Mutations in a minibinder directed at an AhpD family protein

The target, an actinomycete protein with an alkylhydroperoxidase AhpD family core domain: MEPRLAFTETEFAKQYYKNMLANEKLFHEGPVAHRTMELVKLRASQINGCGYCVDMHYKDAVHGGEDPERLNLVTVWREAPAFTDEERAALALAEESARLADNPHGVTDETWEGVRKHFDDEQIAALVAMCAQINAWNRINVTLRNPAGFYDPATKAARYRNHDKA

The starting 65-residue minibinder: LPFYLYFTSLDKMLDFFKDMLRDDAGIDEDDIRIVTYVFAFRNGMSDDEADALVERVFEELKDYL

The two are predicted to dock like this:
Amino acid sequence: MEPRLAFTETEFAKQYYKNMLANEKLFHEGPVAHRTMELVKLRASQINGCGYCVDMHYKDAVHGGEDPERLNLVTVWREAPAFTDEERAALALAEESARLADNPHGVTDETWEGVRKHFDDEQIAALVAMCAQINAWNRINVTLRNPAGFYDPATKAARYRNHDKA
Amino acid sequence: LPFYLYFTSLDKMLDFFKDMLRDDAGIDEDDIRIVTYVFAFRNGMSDDEADALVERVFEELKDYL
């Protein structure tokens, strides 16, 4: 599968990409636990159907020590005991922020109350901004038909090469 | 990296890496290695050819690192 555009070969997109990476650094150094941010990114990516992002965030979480069985339950987190109340609040926010067209009033008061219960103002600002940013990444990848399956966070892309030639 | 980096040529990939490193824009050596391996395999390189390309890329980038 070939992408529709070599996006970052354009001058516009190189600068756009740098700005988005600067935001990723802000989130990485920010007040929300990395584990929680990974759950948010993975869930939003699943909803938006971004294959590259789903593959990448799953692999990053596992590489960082996350339990693959827990990650497999993210799509059905409401029915799984594997997630804390704090994580469930973040997941609810991630879902509603990725499904704005499905909910005419946007993020519900119930979800917002859960977020307020578990996170302070600095954390909420980071979560809200991250939800927007992961949706932007998802939309860019999906629009350009960027493929999934090549990401290797342990820098052993050679171990996955046979899969991308099938 | 949260975006699949696709390049049409080695020169375009090197230009991108140099530009990102010059601006300290948040790529590291692991990113460079991953992207280079993906480029090599999408272009039909063997394991040995891909390893050689990675070494060549890091040599080209040594003054930026």

The binder's N-terminal loop lies along a largely hydrophobic site that includes target Tyr17, Leu21, Tyr52, Met56 and Trp137. Its first helix faces target Lys14 and Lys18, and its second reaches target Phe150 and Tyr151. All structures and binding effects described here are computed and await experimental confirmation. Each mutant is built from and compared with the working design, the best so far.

The D30S/Y37I mutant is likely to bind on par with the starting design, which is retained. Binder position 30 makes no stable contact as either residue, and Ile37 gives up only the glancing contact of Tyr37 with target Thr155.

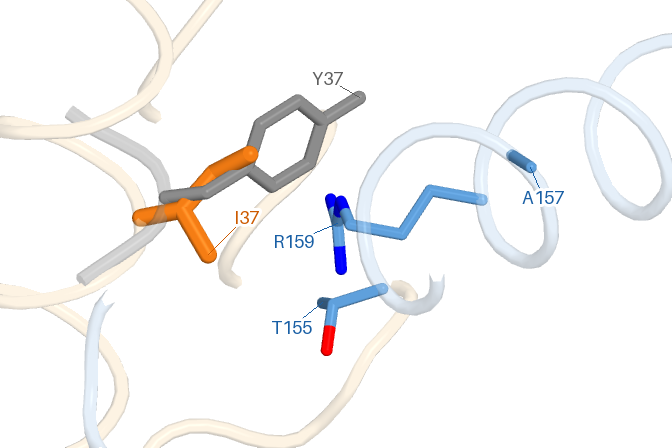
Y37I near target Thr155, Ala157 and Arg159, with the old side chain gray, the new one orange and target residues blue. These views use one predicted model apiece and draw its polar contacts as dashes; a bond that most other predictions lack is treated as absent in the text.

For Y4F/I27R/Y37A/G44T, predicted binding deteriorates, and the mutations are dropped. No reliable pose emerges. Of the replaced residues, only Tyr4 was well engaged, against target Pro3, Tyr52, Asn146 and Pro147. Losing its hydroxyl may matter, but the mutations cannot be separated.

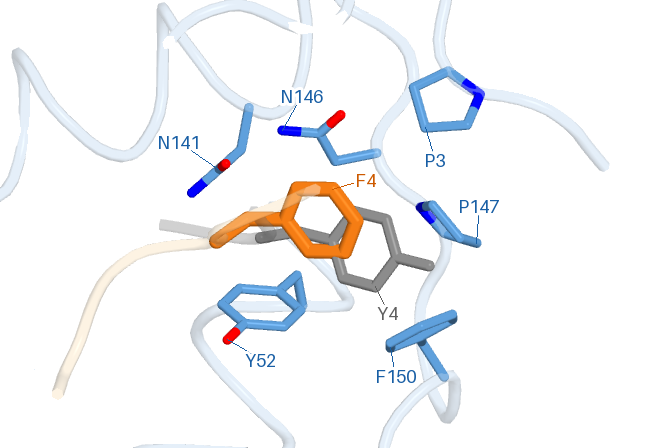
Y4F with target Pro3, Tyr52, Asn146 and Pro147.

F3M yields a much stronger predicted binder, which becomes the working design. Phe3 rested against target Trp137, whereas Met3 also reaches target Phe7, Tyr17 and Ile140. The neighboring binder residues settle differently, and the Tyr4 backbone gains a hydrogen bond to target Asn141. A flexible, unbranched side chain probably fits this hydrophobic pocket better than a rigid ring.

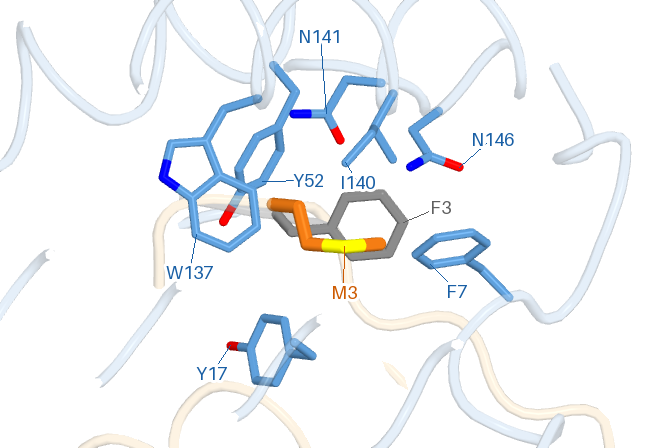
F3M among target Phe7, Tyr17, Trp137 and Ile140.

E29K likely binds about as well as the working design and is not kept. Neither side chain engages the target, and a new salt bridge from binder Asp30 to target Lys156 brings no evident benefit.

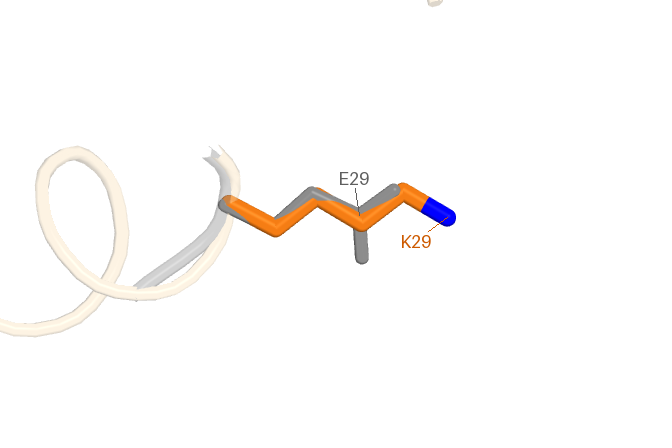
E29K, with no target residue close enough to draw.

With L1P/R33A/I34D/D47E, predicted binding improves, and all four mutations are carried forward. Pro1 preserves the backbone hydrogen bond to target Tyr52 and the packing against Tyr151, while Ala33 still meets target Tyr160. Asp34 trades packing on target Pro153 for a salt bridge with Lys156, and the previously unengaged position 47 now pairs with target Arg159. Charge complementarity is a plausible explanation, although no mutation is isolated.

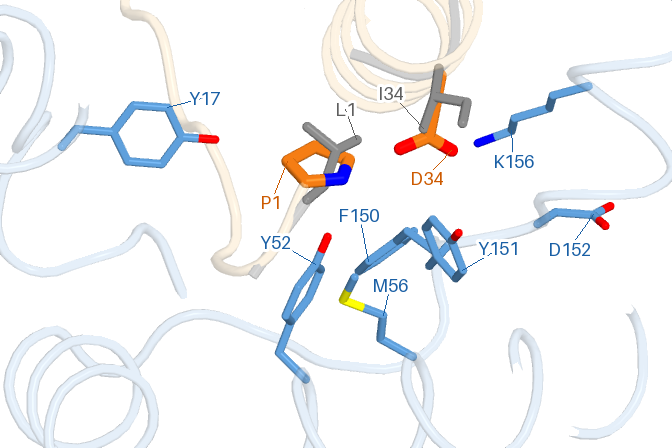
L1P and I34D with target Tyr52, Tyr151 and Lys156.

K12R leaves predicted binding essentially unchanged and is set aside. Both long, basic side chains lie against target Glu9. Elsewhere, binder Tyr4 gains contact with target Phe150, and binder Asp51 loses its salt bridge to target Arg159.

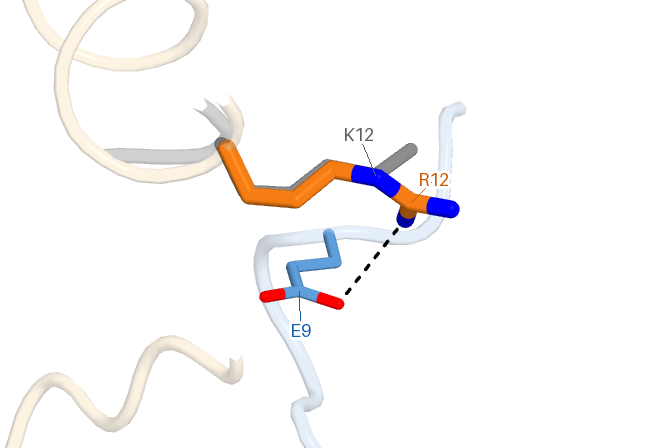
K12R beside target Glu9.

D19S/V38E is likely a better binder and becomes the working design. Ser19 replaces a salt bridge to target Lys18 with a hydrogen bond, and Glu38 lies against target Phe150 as Val38 did. Binder Pro2, Tyr4 and Tyr6 add packing against target Met56, Phe150 and Glu2, respectively. The gain may reflect a better-seated loop, but cannot be assigned to either mutation.

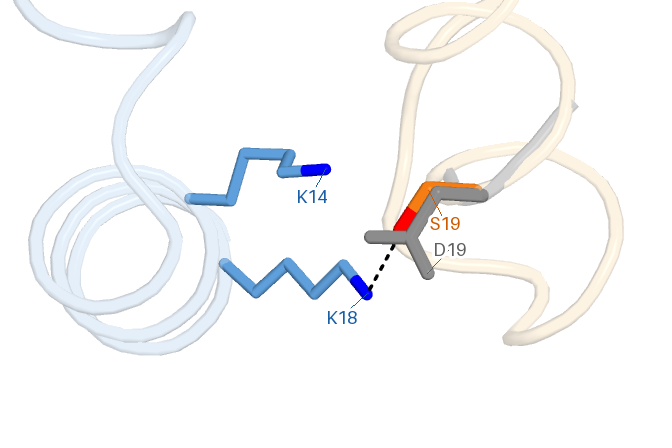
D19S near target Lys14 and Lys18.

For M3D/F7R/T8N/D23Y, predicted binding deteriorates sharply, and the mutant is rejected. It has no dependable pose. Placing a carboxylate in the hydrophobic Met3 pocket is probably costly. However, binder Phe7 and Thr8, which contacted target Glu9, are also replaced, as is Asp23, which paired with target Lys18.

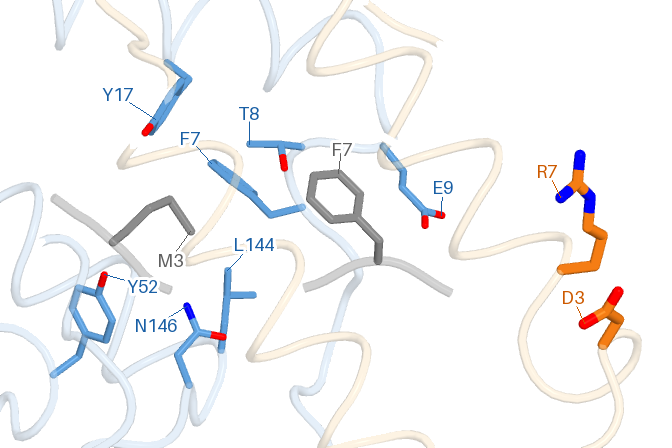
M3D and F7R laid onto the working design's pose, near target Phe7, Glu9, Tyr17 and Tyr52.

The reversion M3F makes a much weaker predicted binder and is discarded. The ring contacts target Phe7, Thr8, Tyr17, Trp137 and Asn141, but loses Ile140 and the backbone hydrogen bond to Tyr52. Binder Pro1 and Pro2 also lose contact with target Tyr151 and Tyr17, respectively, suggesting that the ring displaces the loop.

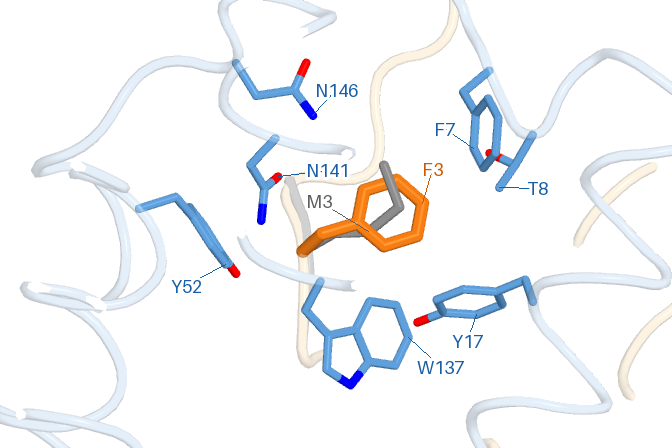
M3F among target Phe7, Tyr17, Tyr52 and Trp137.

D34M/Y37F/E38L/D51S is likely a poorer binder and is not adopted. Met34 packs against target Tyr151 and Asp152 but lacks the hydrogen bonds of Asp34 and its salt bridge to Lys156. Ser51 gives up a salt bridge to target Arg159, Phe37 shifts from Arg159 to Tyr160, and Leu38 stays on Phe150. Hydrophobic packing appears not to compensate for the lost ion pairs.

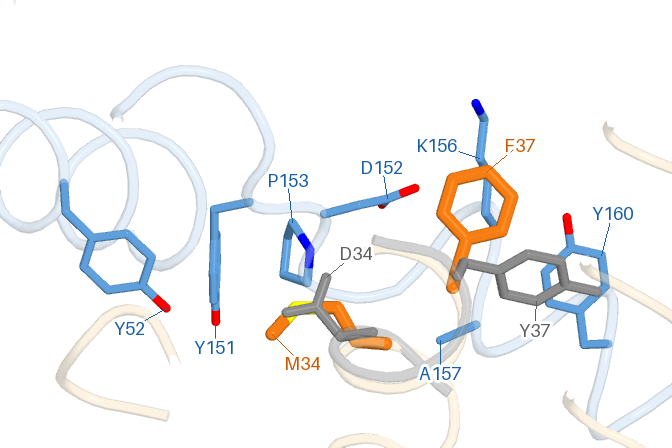
D34M and Y37F near target Tyr151, Asp152, Lys156 and Tyr160.

With M3F/A25M, predicted binding falls steeply, and neither mutation is kept. Met25 adds target Leu21 to its Lys18 contact. Phe3 reaches target Ile140 this time, yet positions 1 and 3 both lose their backbone hydrogen bonds to target Tyr52. M3F alone could account for the decline.

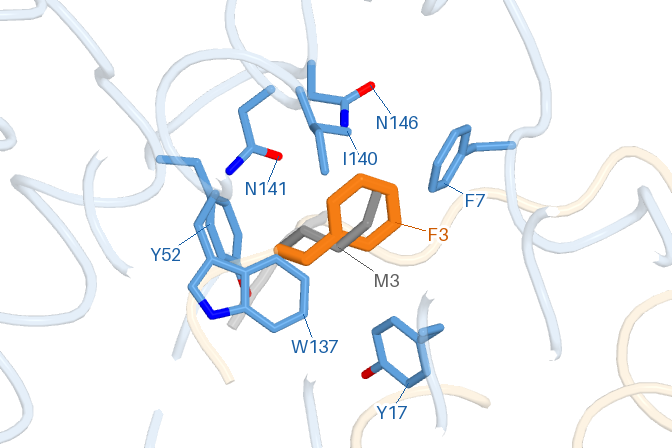
M3F with target Tyr52, Trp137 and Ile140.

P2M/Y6F/T8H/E38Y leaves a far weaker predicted binder and is dropped. Met2 exchanges target Tyr17 for Glu24. Phe6 and His8 lack the hydroxyls that hydrogen-bonded to target Glu2 and Glu9, respectively, while Tyr38 remains on target Phe150. The lost bonds and the loss of proline's rigidity may both contribute.

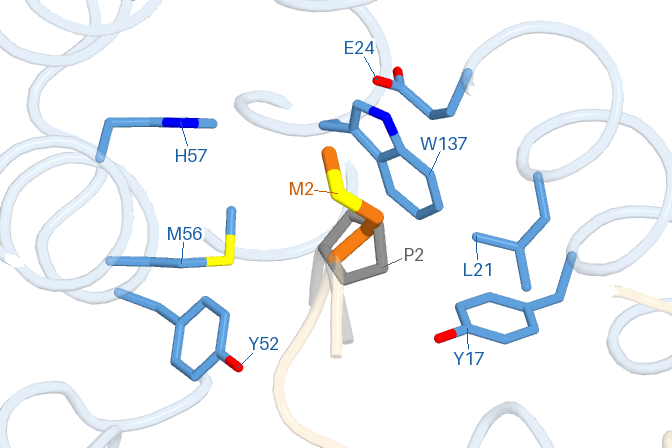
P2M near target Tyr17, Leu21, Glu24, Met56 and Trp137.

P2K is likely a much poorer binder and is rejected. Pro2 nestled among target Tyr17, Leu21, Met56 and Trp137, whereas Lys2 only grazes Tyr17, Tyr52 and Met56. Both flanking binder residues lose their backbone hydrogen bonds to target Tyr52. Proline probably supplies both compact nonpolar packing and a backbone shape that positions its neighbors.

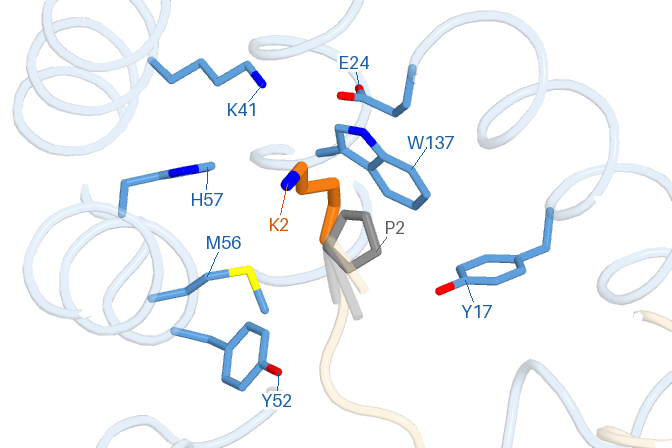
P2K near target Tyr17, Tyr52, Met56 and Trp137.

For M3V, predicted binding drops substantially, so Met3 stays. Valine touches target Tyr17, Trp137 and Asn141, but misses Phe7, Ile140 and the hydrogen bond to Tyr52. Binder Pro2 also slips off target Tyr17 and Leu21. Together with the phenylalanine mutants, this suggests that the pocket needs length and flexibility as well as hydrophobicity.

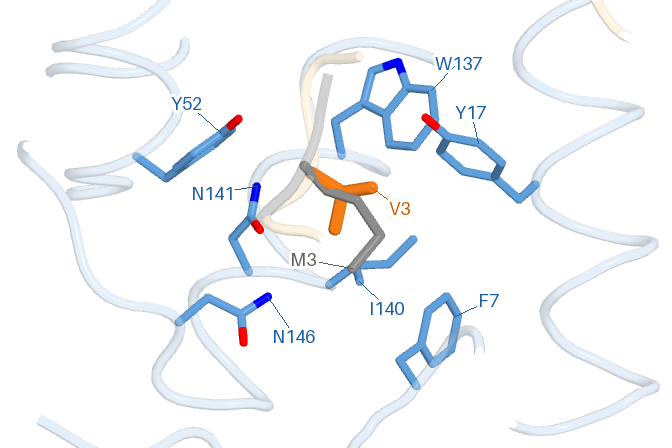
M3V among target Phe7, Tyr17, Trp137 and Ile140.

S19M/A25W/D30S/E55K gives a much weaker predicted binder and is discarded. Met19 packs against target Lys14 and Lys18 without the serine's hydrogen bond, while Trp25 and Lys55 lose contact with target Lys18 and His163, respectively. Ser30 bonds to the backbone of target Pro153 but forfeits a salt bridge to Arg161, which Asp30 lacked when D30S was first tried. No single loss can be held responsible.

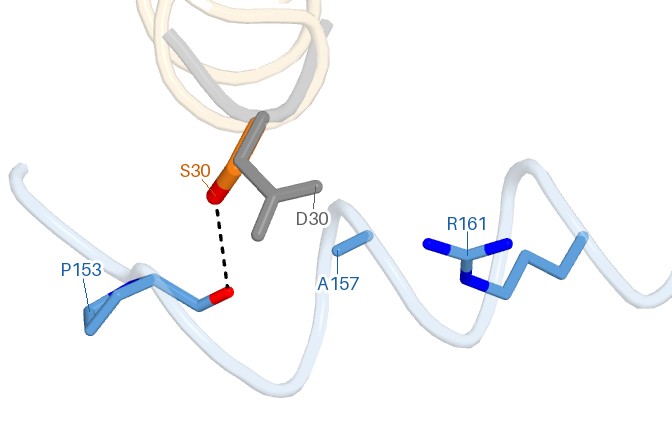
D30S near target Pro153, Ala157 and Arg161.

F58M is likely on par with the working design, which keeps Phe58. Either side chain packs against target Tyr160, so this contact seems not to require an aromatic ring.

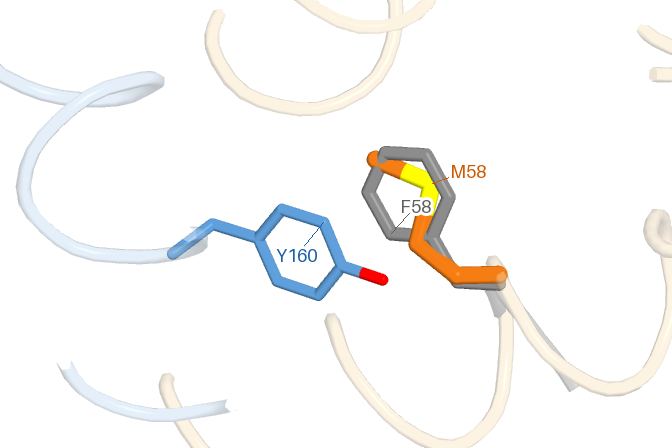
F58M against target Tyr160.

With P1E, predicted binding deteriorates markedly, and Pro1 is retained. Glu1 keeps the backbone hydrogen bond to target Tyr52 and adds a bond to Tyr17, but abandons Tyr151. Binder Pro2 loses target Tyr17, and Met3 loses its bond to Tyr52. Leucine and proline both packed against Tyr151, suggesting a preference for nonpolar residues here.

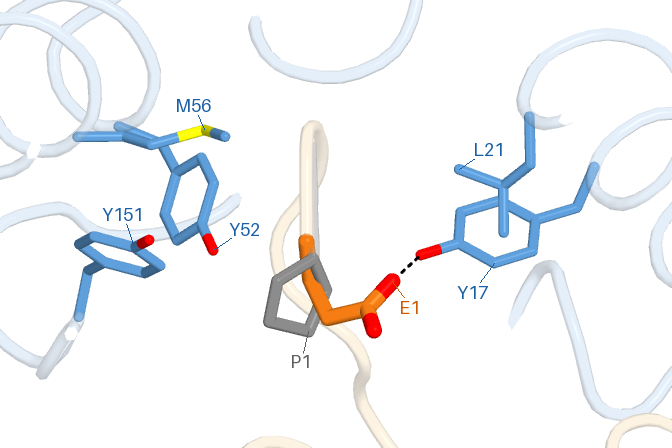
P1E with target Tyr17, Tyr52 and Tyr151.

A25D makes a far weaker predicted binder and is not kept. Asp25 touches target Lys18 as alanine did, without forming a salt bridge. Distant contacts from binder Tyr4 to target Phe150 and from binder Ala33 to target Ala157 disappear, but the contacts do not readily explain so large a decline.

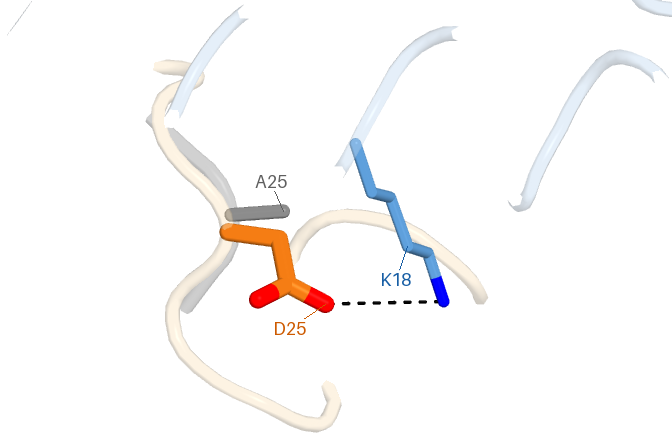
A25D beside target Lys18.

F7Y/D30N/D34I/E38D is likely a poorer binder and is set aside. Tyr7 gains a hydrogen bond to target Thr8, but Asn30 and Ile34 give up salt bridges to target Arg161 and Lys156, respectively. The shorter Asp38 scarcely reaches target Phe150, and binder Met3 loses its bond to target Tyr52. The result is again consistent with a need for acidic residues along the second helix.

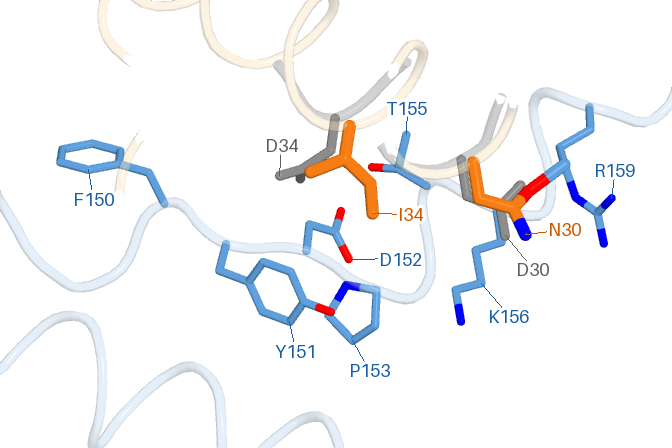
D34I and D30N near target Tyr151, Pro153 and Lys156.

The best design overall carries F3M, L1P/R33A/I34D/D47E and D19S/V38E. It has a confidently modelled interface and is predicted to bind far better than the starting design.

Its sequence is: PPMYLYFTSLDKMLDFFKSMLRDDAGIDEDDIADVTYEFAFRNGMSEDEADALVERVFEELKDYL

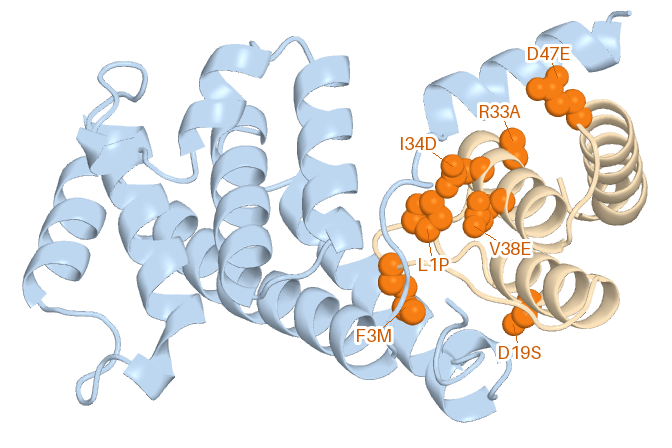
The final complex, with the target pale blue, the binder pale orange and side chains that differ from the start as orange spheres.

The predictions favor a binder anchored by its N-terminal loop. Position 3 does best with a long, flexible, nonpolar methionine among target Phe7, Tyr17, Trp137 and Ile140. Proline suits position 2, and a nonpolar residue at position 1 covers target Tyr151, with the loop backbone bonding to target Tyr52. Binder Tyr4, Tyr6 and Thr8 extend the interface with packing and hydrogen bonds, although none was tested alone.

Along the helices, the predictions favor acidic residues at binder positions 30, 34, 47 and 51, facing target Arg161, Lys156 and Arg159, on evidence from combined mutations. Small Ala25 is best retained beside target Lys18, while positions 12, 29 and 58 tolerate the substitutions tried. The changes to avoid are charges at positions 1 to 3, a ring or short branched side chain at position 3, and aspartate at position 25.